# Reading a Nanobody Interface: DUF3768 Domain-Containing Protein

The surface to picture is a greasy strand with helices beside it. Hydrophobic side chains and a tryptophan line its middle, while a histidine, arginines, a glutamate and a few polar residues sit around them. The target is a DUF3768 domain-containing protein from Caulobacter, and the chain modelled may be one domain of it. The binder is a nanobody, which covers this patch with its three variable loops: CDR1, CDR2 and CDR3.

Structures and outcomes alike are computed, not measured, and real binding may differ.

Each round changes the parent sequence, the best design so far. Residues are numbered sequentially along each chain.

Target sequence: MTTIDASPVRELNDRFRMEVDHTLGRWVITSALNAKGPLFVQRACRAVQTFTAFGPENDPFGEHDCATLTLDNEAIIWKIDTYLDAEMKYAADHPEDPKRSYRVMTVMLSSDY

Starting nanobody sequence: QVQLQESGGGLVQAGGSLRLSCAASGSTDYILYTGWYRQAPGKEREQVAGITFNGRPNYADSVKGRFTISRDNDTVYLQMNSLKPEDTAVYYCAAYPLVVLGSSDEYEYWGQGTQVTVSS

Computed backbone of the complex, before any changes:
């Protein structure tokens, strides 16, 4: 067991996903996911918030920044991109520092990918 | 579009209680987080408490044990007990929605604020 493998980036990604920490960034959905209706969208976001099935195959760097899950036989993809700021033009130079990064969680159908 | 209406502010003596309400209307199905914030004159706005759409609360250290946030449908409440003069501020609620990519949706919505004054 190596607690040193824990990443400051992973901690921020988990807080952003699990606690919906709006000080770190914002959540968005695709129009295709939105078209499924508000009840499905709410369930998808809850499934993203509670997702725990990370492993070497889907999370090789341990950052907890994206995964696929299944809801009502639909494949849902979620992904955190980390930008320099809210203009979302450039990747963050310091994704480990919440004062120098801006996160966007995108929740989408697999067909959007 | 989301509109937020705050209520419940007022004047109260130290040690007293107030209950603030934040009623949301409009496109409320996509609100992921609602928070209470406060700003005293000459100070920066600070987060007081927040609650996720799943009901998970969080609190600033300065109010833990004294304030309780809760939600009933589209209304978020802040129960403020054991109030101190340093709690005097304008209290704002804000809602943070899920945004549809490519839309002109706002990333956050704010109420007008309600004054809380705690006298000694």

## First loop, third loop and the strands

Tell me if L32V, in CDR1, compromises binding.

Yes, binding is predicted to be badly compromised, so the parent sequence stays. Leu32 rests against the target's Val20 and Trp27. Val32 keeps only a faint touch on Val20 and loses Trp27. The likely reason is size: the shorter side chain fills less of this hydrophobic spot. This is the only edit, so the drop belongs to it.

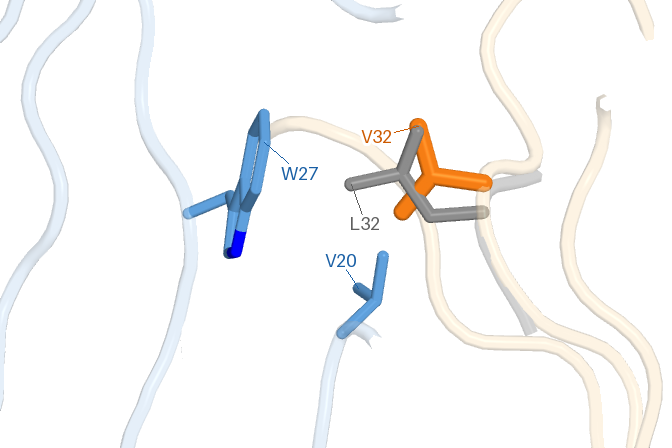
Close-up of L32V, with the old side chain gray, the new one orange and the target's Val20 and Trp27 blue. Here and below, any dashes link polar atoms that lie close in one sampled model; only those that persist from model to model count as bonds in the text.

How do D29S in CDR1 and Y96L and L101W in CDR3, made together, change affinity for the target?

They probably lower it a great deal, and none is kept. Asp29 sits against the target's Pro38 and makes a backbone hydrogen bond to Gln42; Ser29 holds neither steadily. Leu96 keeps Tyr96's contact with His22 but loses Arg26. Trp101 keeps Val28 and the backbone pairing with Ile29, and adds Met88. Perhaps the added bulk at 101 doesn't repay what is lost elsewhere, though the round can't separate the three.

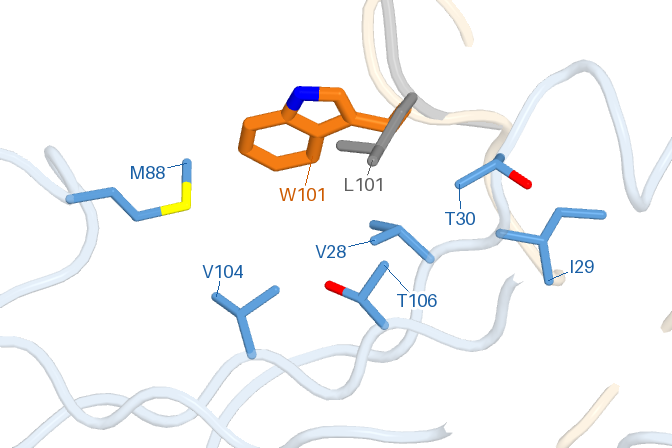
Close-up of L101W, with the target's Val28, Ile29 and Met88 among the residues drawn.

What verdict would you give Y96F plus V99L, both in CDR3, for binding the target?

Favourable; predicted binding goes up, and both edits join the parent sequence. Phe96 still covers the target's His22 but gives up Tyr96's contact with Arg26. Val99 meets Trp27 and Ile29 only through backbone hydrogen bonds. Leu99 keeps those and lays its side chain on Arg26 and Val28. The larger hydrophobic side chain plausibly helps, but the gain belongs to the pair.

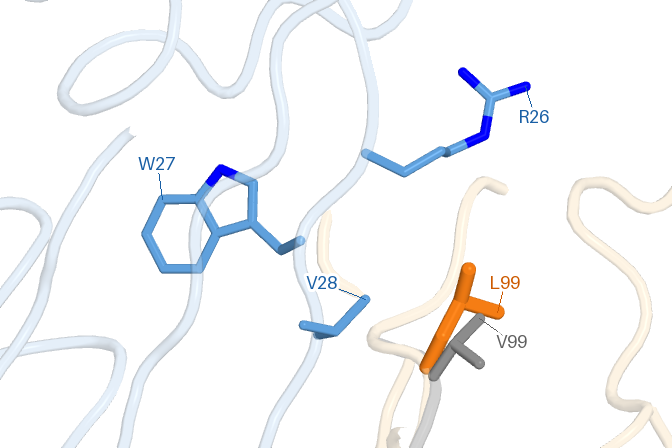
Close-up of V99L beside the target's Arg26, Trp27 and Val28.

Is the variant with D29Q in CDR1 and L98Y in CDR3 worth pursuing for binding?

No, it is predicted to bind far worse, and the parent sequence stands. Gln29 keeps Asp29's contacts with the target's Pro38 and Gln42. Leu98 touches Trp27, Val28, Ile29 and Cys45, whereas Tyr98 reaches only Ile29 and Val41. Nearby, the binder's Tyr30 loses Ile29 and Asn34. A bulky, partly polar ring probably suits this greasy site less well than leucine.

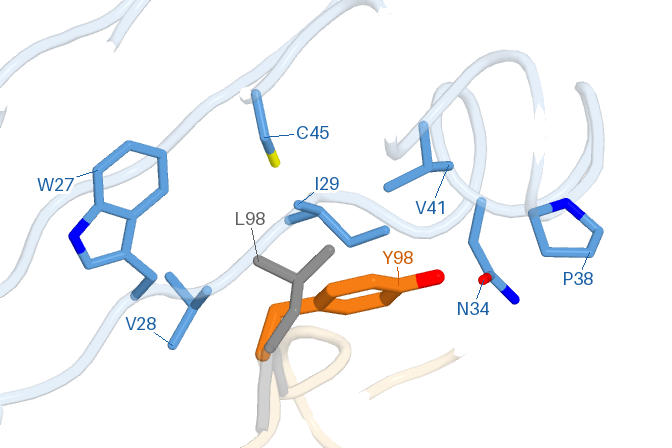
Close-up of L98Y over the target's Trp27, Val28, Ile29, Val41 and Cys45.

## From His22 to the hydrophobic strand

I hope you don't mind my asking, but do D29F and Y33E in CDR1, with F96Y in CDR3, reduce how well the binder holds onto the target?

Yes, the predicted hold is greatly reduced, and nothing is carried forward. Phe29 finds no steady contact. Tyr33 lies against the target's Val20 and His22, while Glu33 only grazes them. Tyr96 regains Arg26 and keeps His22. Putting a charged side chain beside Val20 is a plausible cost, but three edits share this result.

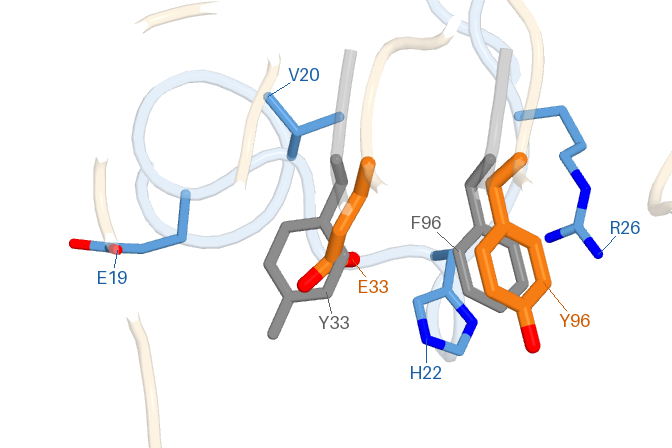
Close-up of Y33E and F96Y near the target's Val20, His22 and Arg26.

Tell me if N54T in CDR2, with F96S and V100S in CDR3, compromises binding.

Yes, the model expects a severe loss, and the parent sequence is unchanged. Asn54 hydrogen-bonds to the target's Arg46 and Gln49, Phe96 covers His22, and Val100 meets Ile29 and Asn34. The model can't place any of the three replacements with confidence, so their contacts explain little. Two serines in place of hydrophobic side chains may be part of the trouble.

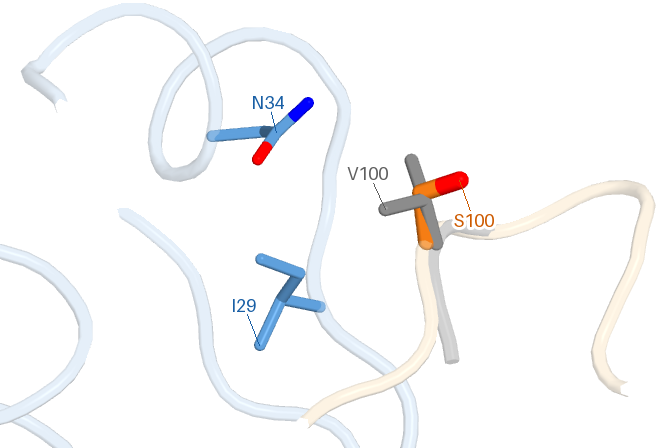
Close-up of V100S near the target's Ile29 and Asn34.

How do F96I, L98V and E108S, all in CDR3, change affinity for the target?

They probably leave it about unchanged, so the parent sequence stays. Ile96 still meets the target's His22. Val98 keeps Trp27, Val28 and Ile29 but loses Cys45. Ser108 gives up Glu108's salt bridge with Arg26. Perhaps the preserved hydrophobic contacts limit the damage; equally, one edit's gain could hide another's cost.

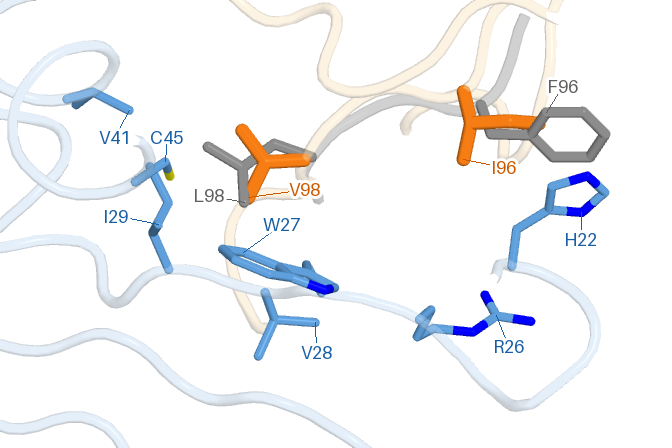
Close-up of L98V and F96I beside the target's His22, Trp27, Val28, Ile29 and Cys45.

What verdict would you give D29F plus Y33E, both in CDR1, for binding the target?

Unfavourable; predicted binding falls sharply, and neither edit is kept. Phe29 still touches the target's Pro38 but loses the backbone hydrogen bond to Gln42. Glu33 gains a hydrogen bond to His22 but gives up Tyr33's broad contact with Val20 and His22. That polar gain seems not to make up for the lost aromatic surface. The same pair failed alongside F96Y, so F96Y isn't needed to explain that earlier drop.

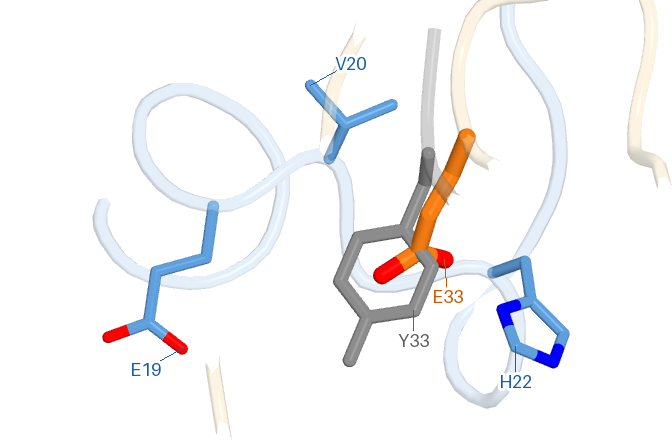
Close-up of Y33E near the target's Glu19, Val20 and His22.

Is the variant with N54T in CDR2 and L98F in CDR3 worth pursuing for binding?

No, it is predicted to bind far worse, and the parent sequence holds. Thr54 keeps contact with the target's Arg46 and a hydrogen bond to Gln49. Phe98 stays on Ile29 and Cys45 and reaches Val41 and Gln42, but leaves Trp27 and Val28. The binder's Tyr30 also loses its hydrogen bond to Asn34. The larger ring may fit poorly where leucine sat, though N54T shares the result.

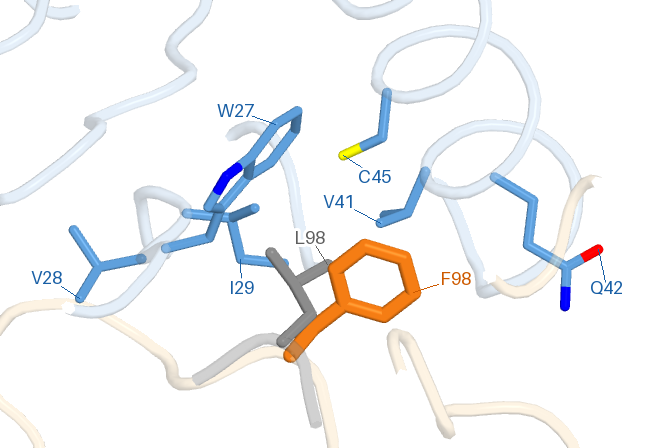
Close-up of L98F over the target's Trp27, Val28, Ile29, Val41 and Cys45.

I hope you don't mind my asking, but do Y33L in CDR1, with F96Q and Y107M in CDR3, reduce how well the binder holds onto the target?

Yes, the predicted hold weakens greatly, and all three are dropped. Yet Leu33 still meets the target's Val20 and His22, Gln96 keeps His22 and adds Arg26, and Met107 keeps Tyr107's contacts with Arg26. The contacts don't account for so large a fall. Losing aromatic character at all three positions is one possible factor.

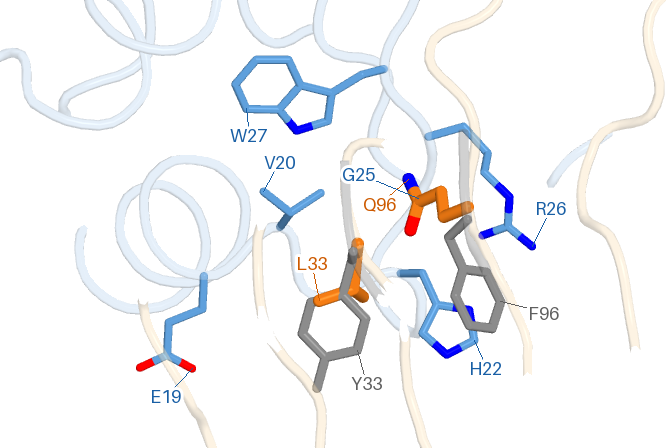
Close-up of Y33L and F96Q near the target's Val20, His22 and Arg26.

## The second loop beside the helices

Tell me if F53I, in CDR2, compromises binding.

It doesn't; the edit is predicted to strengthen it, and Ile53 joins the parent sequence. Phe53 touches the target's Cys45 and Arg46. Ile53 keeps Arg46 and trades Cys45 for Gln42. Nearby, the binder's Arg56 now forms a salt bridge with Glu19. A more compact hydrophobic side chain may let the loop settle better, and here the edit stands alone.

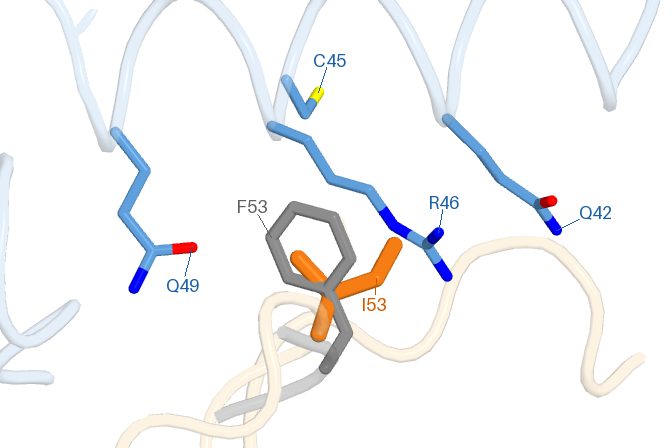
Close-up of F53I beside the target's Gln42, Cys45 and Arg46.

How do N54S and R56L in CDR2, with L98V in CDR3, change affinity for the target?

They probably raise it, and all three are carried forward. Ser54 keeps Asn54's backbone hydrogen bond to the target's Gln49 and adds one from its side chain. Leu56 still touches Glu19 but loses Arg56's salt bridge with it. Val98 keeps Trp27, Val28, Ile29 and Cys45. The extra hydrogen bond may help, but credit can't be divided.

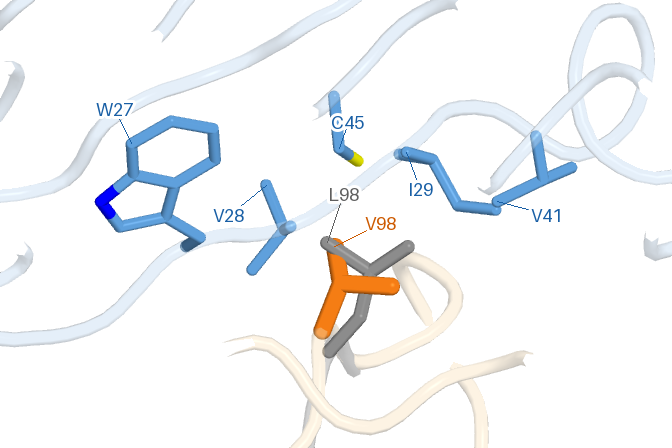
Close-up of L98V over the target's Trp27, Val28, Ile29 and Cys45.

What verdict would you give S54T plus L56F, both in CDR2, for binding the target?

Neutral; predicted binding is about flat, and the parent sequence stays. Thr54 keeps the side-chain hydrogen bond to the target's Gln49, loses the backbone one, and gains contact with Arg46 and Thr50. Phe56 still rests on Glu19. The similar contacts fit the similar outcome, perhaps because each replacement keeps its predecessor's general character.

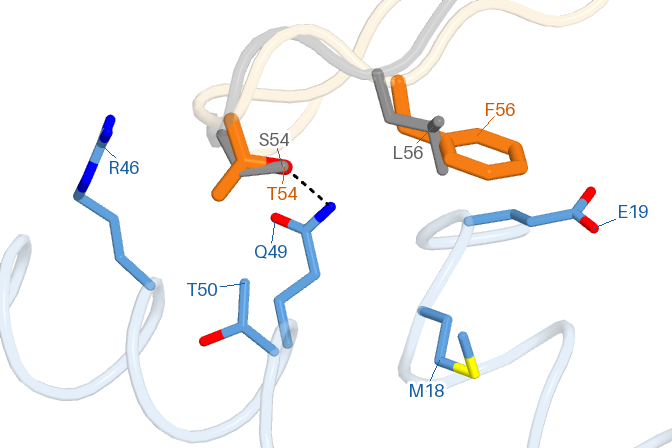
Close-up of S54T and L56F near the target's Glu19, Arg46, Gln49 and Thr50.

## All three loops together

Is the variant with L56F in CDR2 and V100W and Y107Q in CDR3 worth pursuing for binding?

No, it is predicted to bind worse, and the parent sequence remains. Phe56 keeps the target's Glu19. Trp100 keeps Asn34 but swaps Ile29 for Ser31, and Gln107 loses Tyr107's contact with Arg26. The binder's Arg71 also comes close to Arg46. Those two like charges may add to the cost, but the edits can't be told apart.

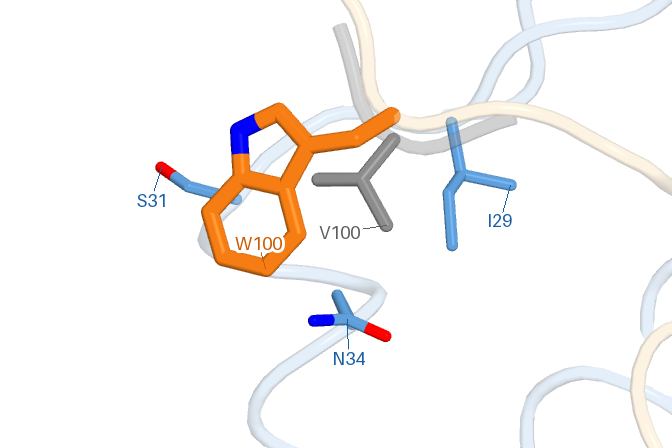
Close-up of V100W near the target's Ile29, Ser31 and Asn34.

I hope you don't mind my asking, but do D29I in CDR1 and S54Q in CDR2 reduce how well the binder holds onto the target?

Yes, the predicted hold drops steeply, and neither edit is kept. Ile29 loses Asp29's contact with the target's Pro38. Ser54 makes two hydrogen bonds to Gln49, while Gln54 has only loose touches around it. The binder's Thr52 loses its own hydrogen bond to Gln49. The longer side chain at 54 may disturb this tidy polar contact.

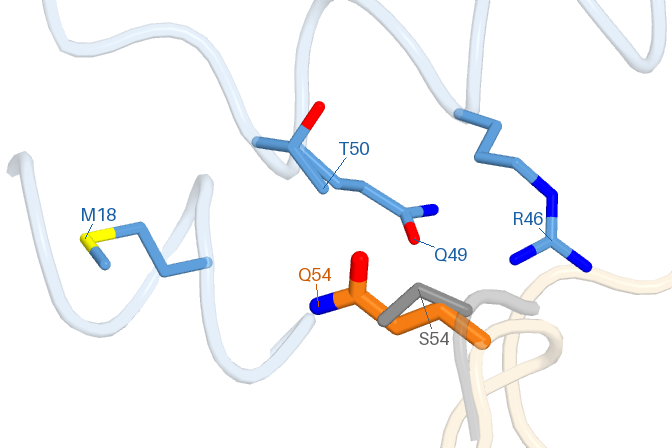
Close-up of S54Q near the target's Met18, Arg46, Gln49 and Thr50.

Tell me if F96Y, V98L and Y107A, all in CDR3, compromise binding.

Yes, a large loss is predicted, and the parent sequence stays. Tyr96 keeps the target's His22 and adds Arg26, Leu98 touches the same four residues as Val98, and Ala107 still meets Arg26. The direct contacts don't explain the result. The binder's Arg71 again nears Arg46, so like charges may contribute.

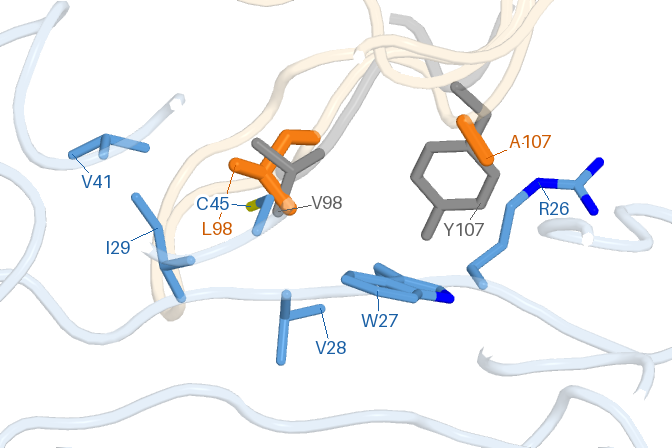
Close-up of V98L and Y107A near the target's Arg26, Trp27, Val28, Ile29 and Cys45.

## What this target wants from a binder

The best design overall is the parent sequence left standing, carrying F53I, N54S, R56L, Y96F, L98V and V99L. It is predicted to bind far better than the starting nanobody.

Final nanobody sequence: QVQLQESGGGLVQAGGSLRLSCAASGSTDYILYTGWYRQAPGKEREQVAGITISGLPNYADSVKGRFTISRDNDTVYLQMNSLKPEDTAVYYCAAFPVLVLGSSDEYEYWGQGTQVTVSS

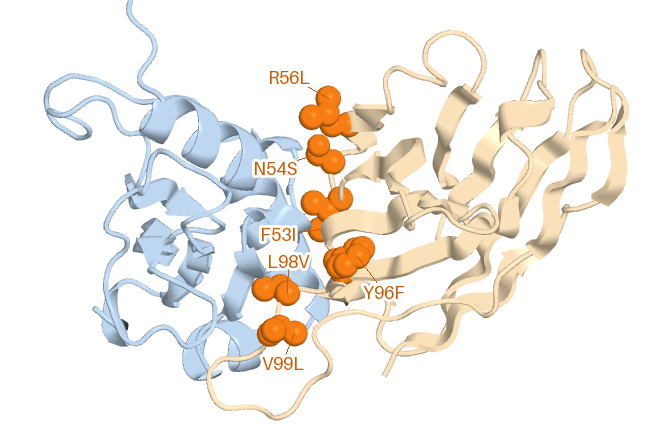
The whole final complex, with the target pale blue, the binder pale orange and the side chains that differ from the start as orange spheres.

The predictions favor hydrophobic side chains over the strand. The clearest case is Leu32, where trimming to valine alone costs a great deal. At 98, valine and leucine both appear in strong designs, while tyrosine and phenylalanine appear only in much weaker ones. Leu99 and Val100 complete this region; serine and tryptophan at 100 both came in losing combinations.

Facing the target's His22, the predictions favor Tyr33 and Phe96. Glutamate at 33, and serine or glutamine at 96, are best avoided, though always tested in company. Isoleucine at 96 was tolerated in one combination.

Beside the helices, Ile53 is favored over phenylalanine on its own evidence. A small polar Ser54 suits Gln49, while the longer glutamine looks risky. Leu56 works without a salt bridge to Glu19, and phenylalanine may do there too.

At the edges, keeping Asp29 and Tyr107 is the cautious choice: every replacement came in a losing round, but never alone.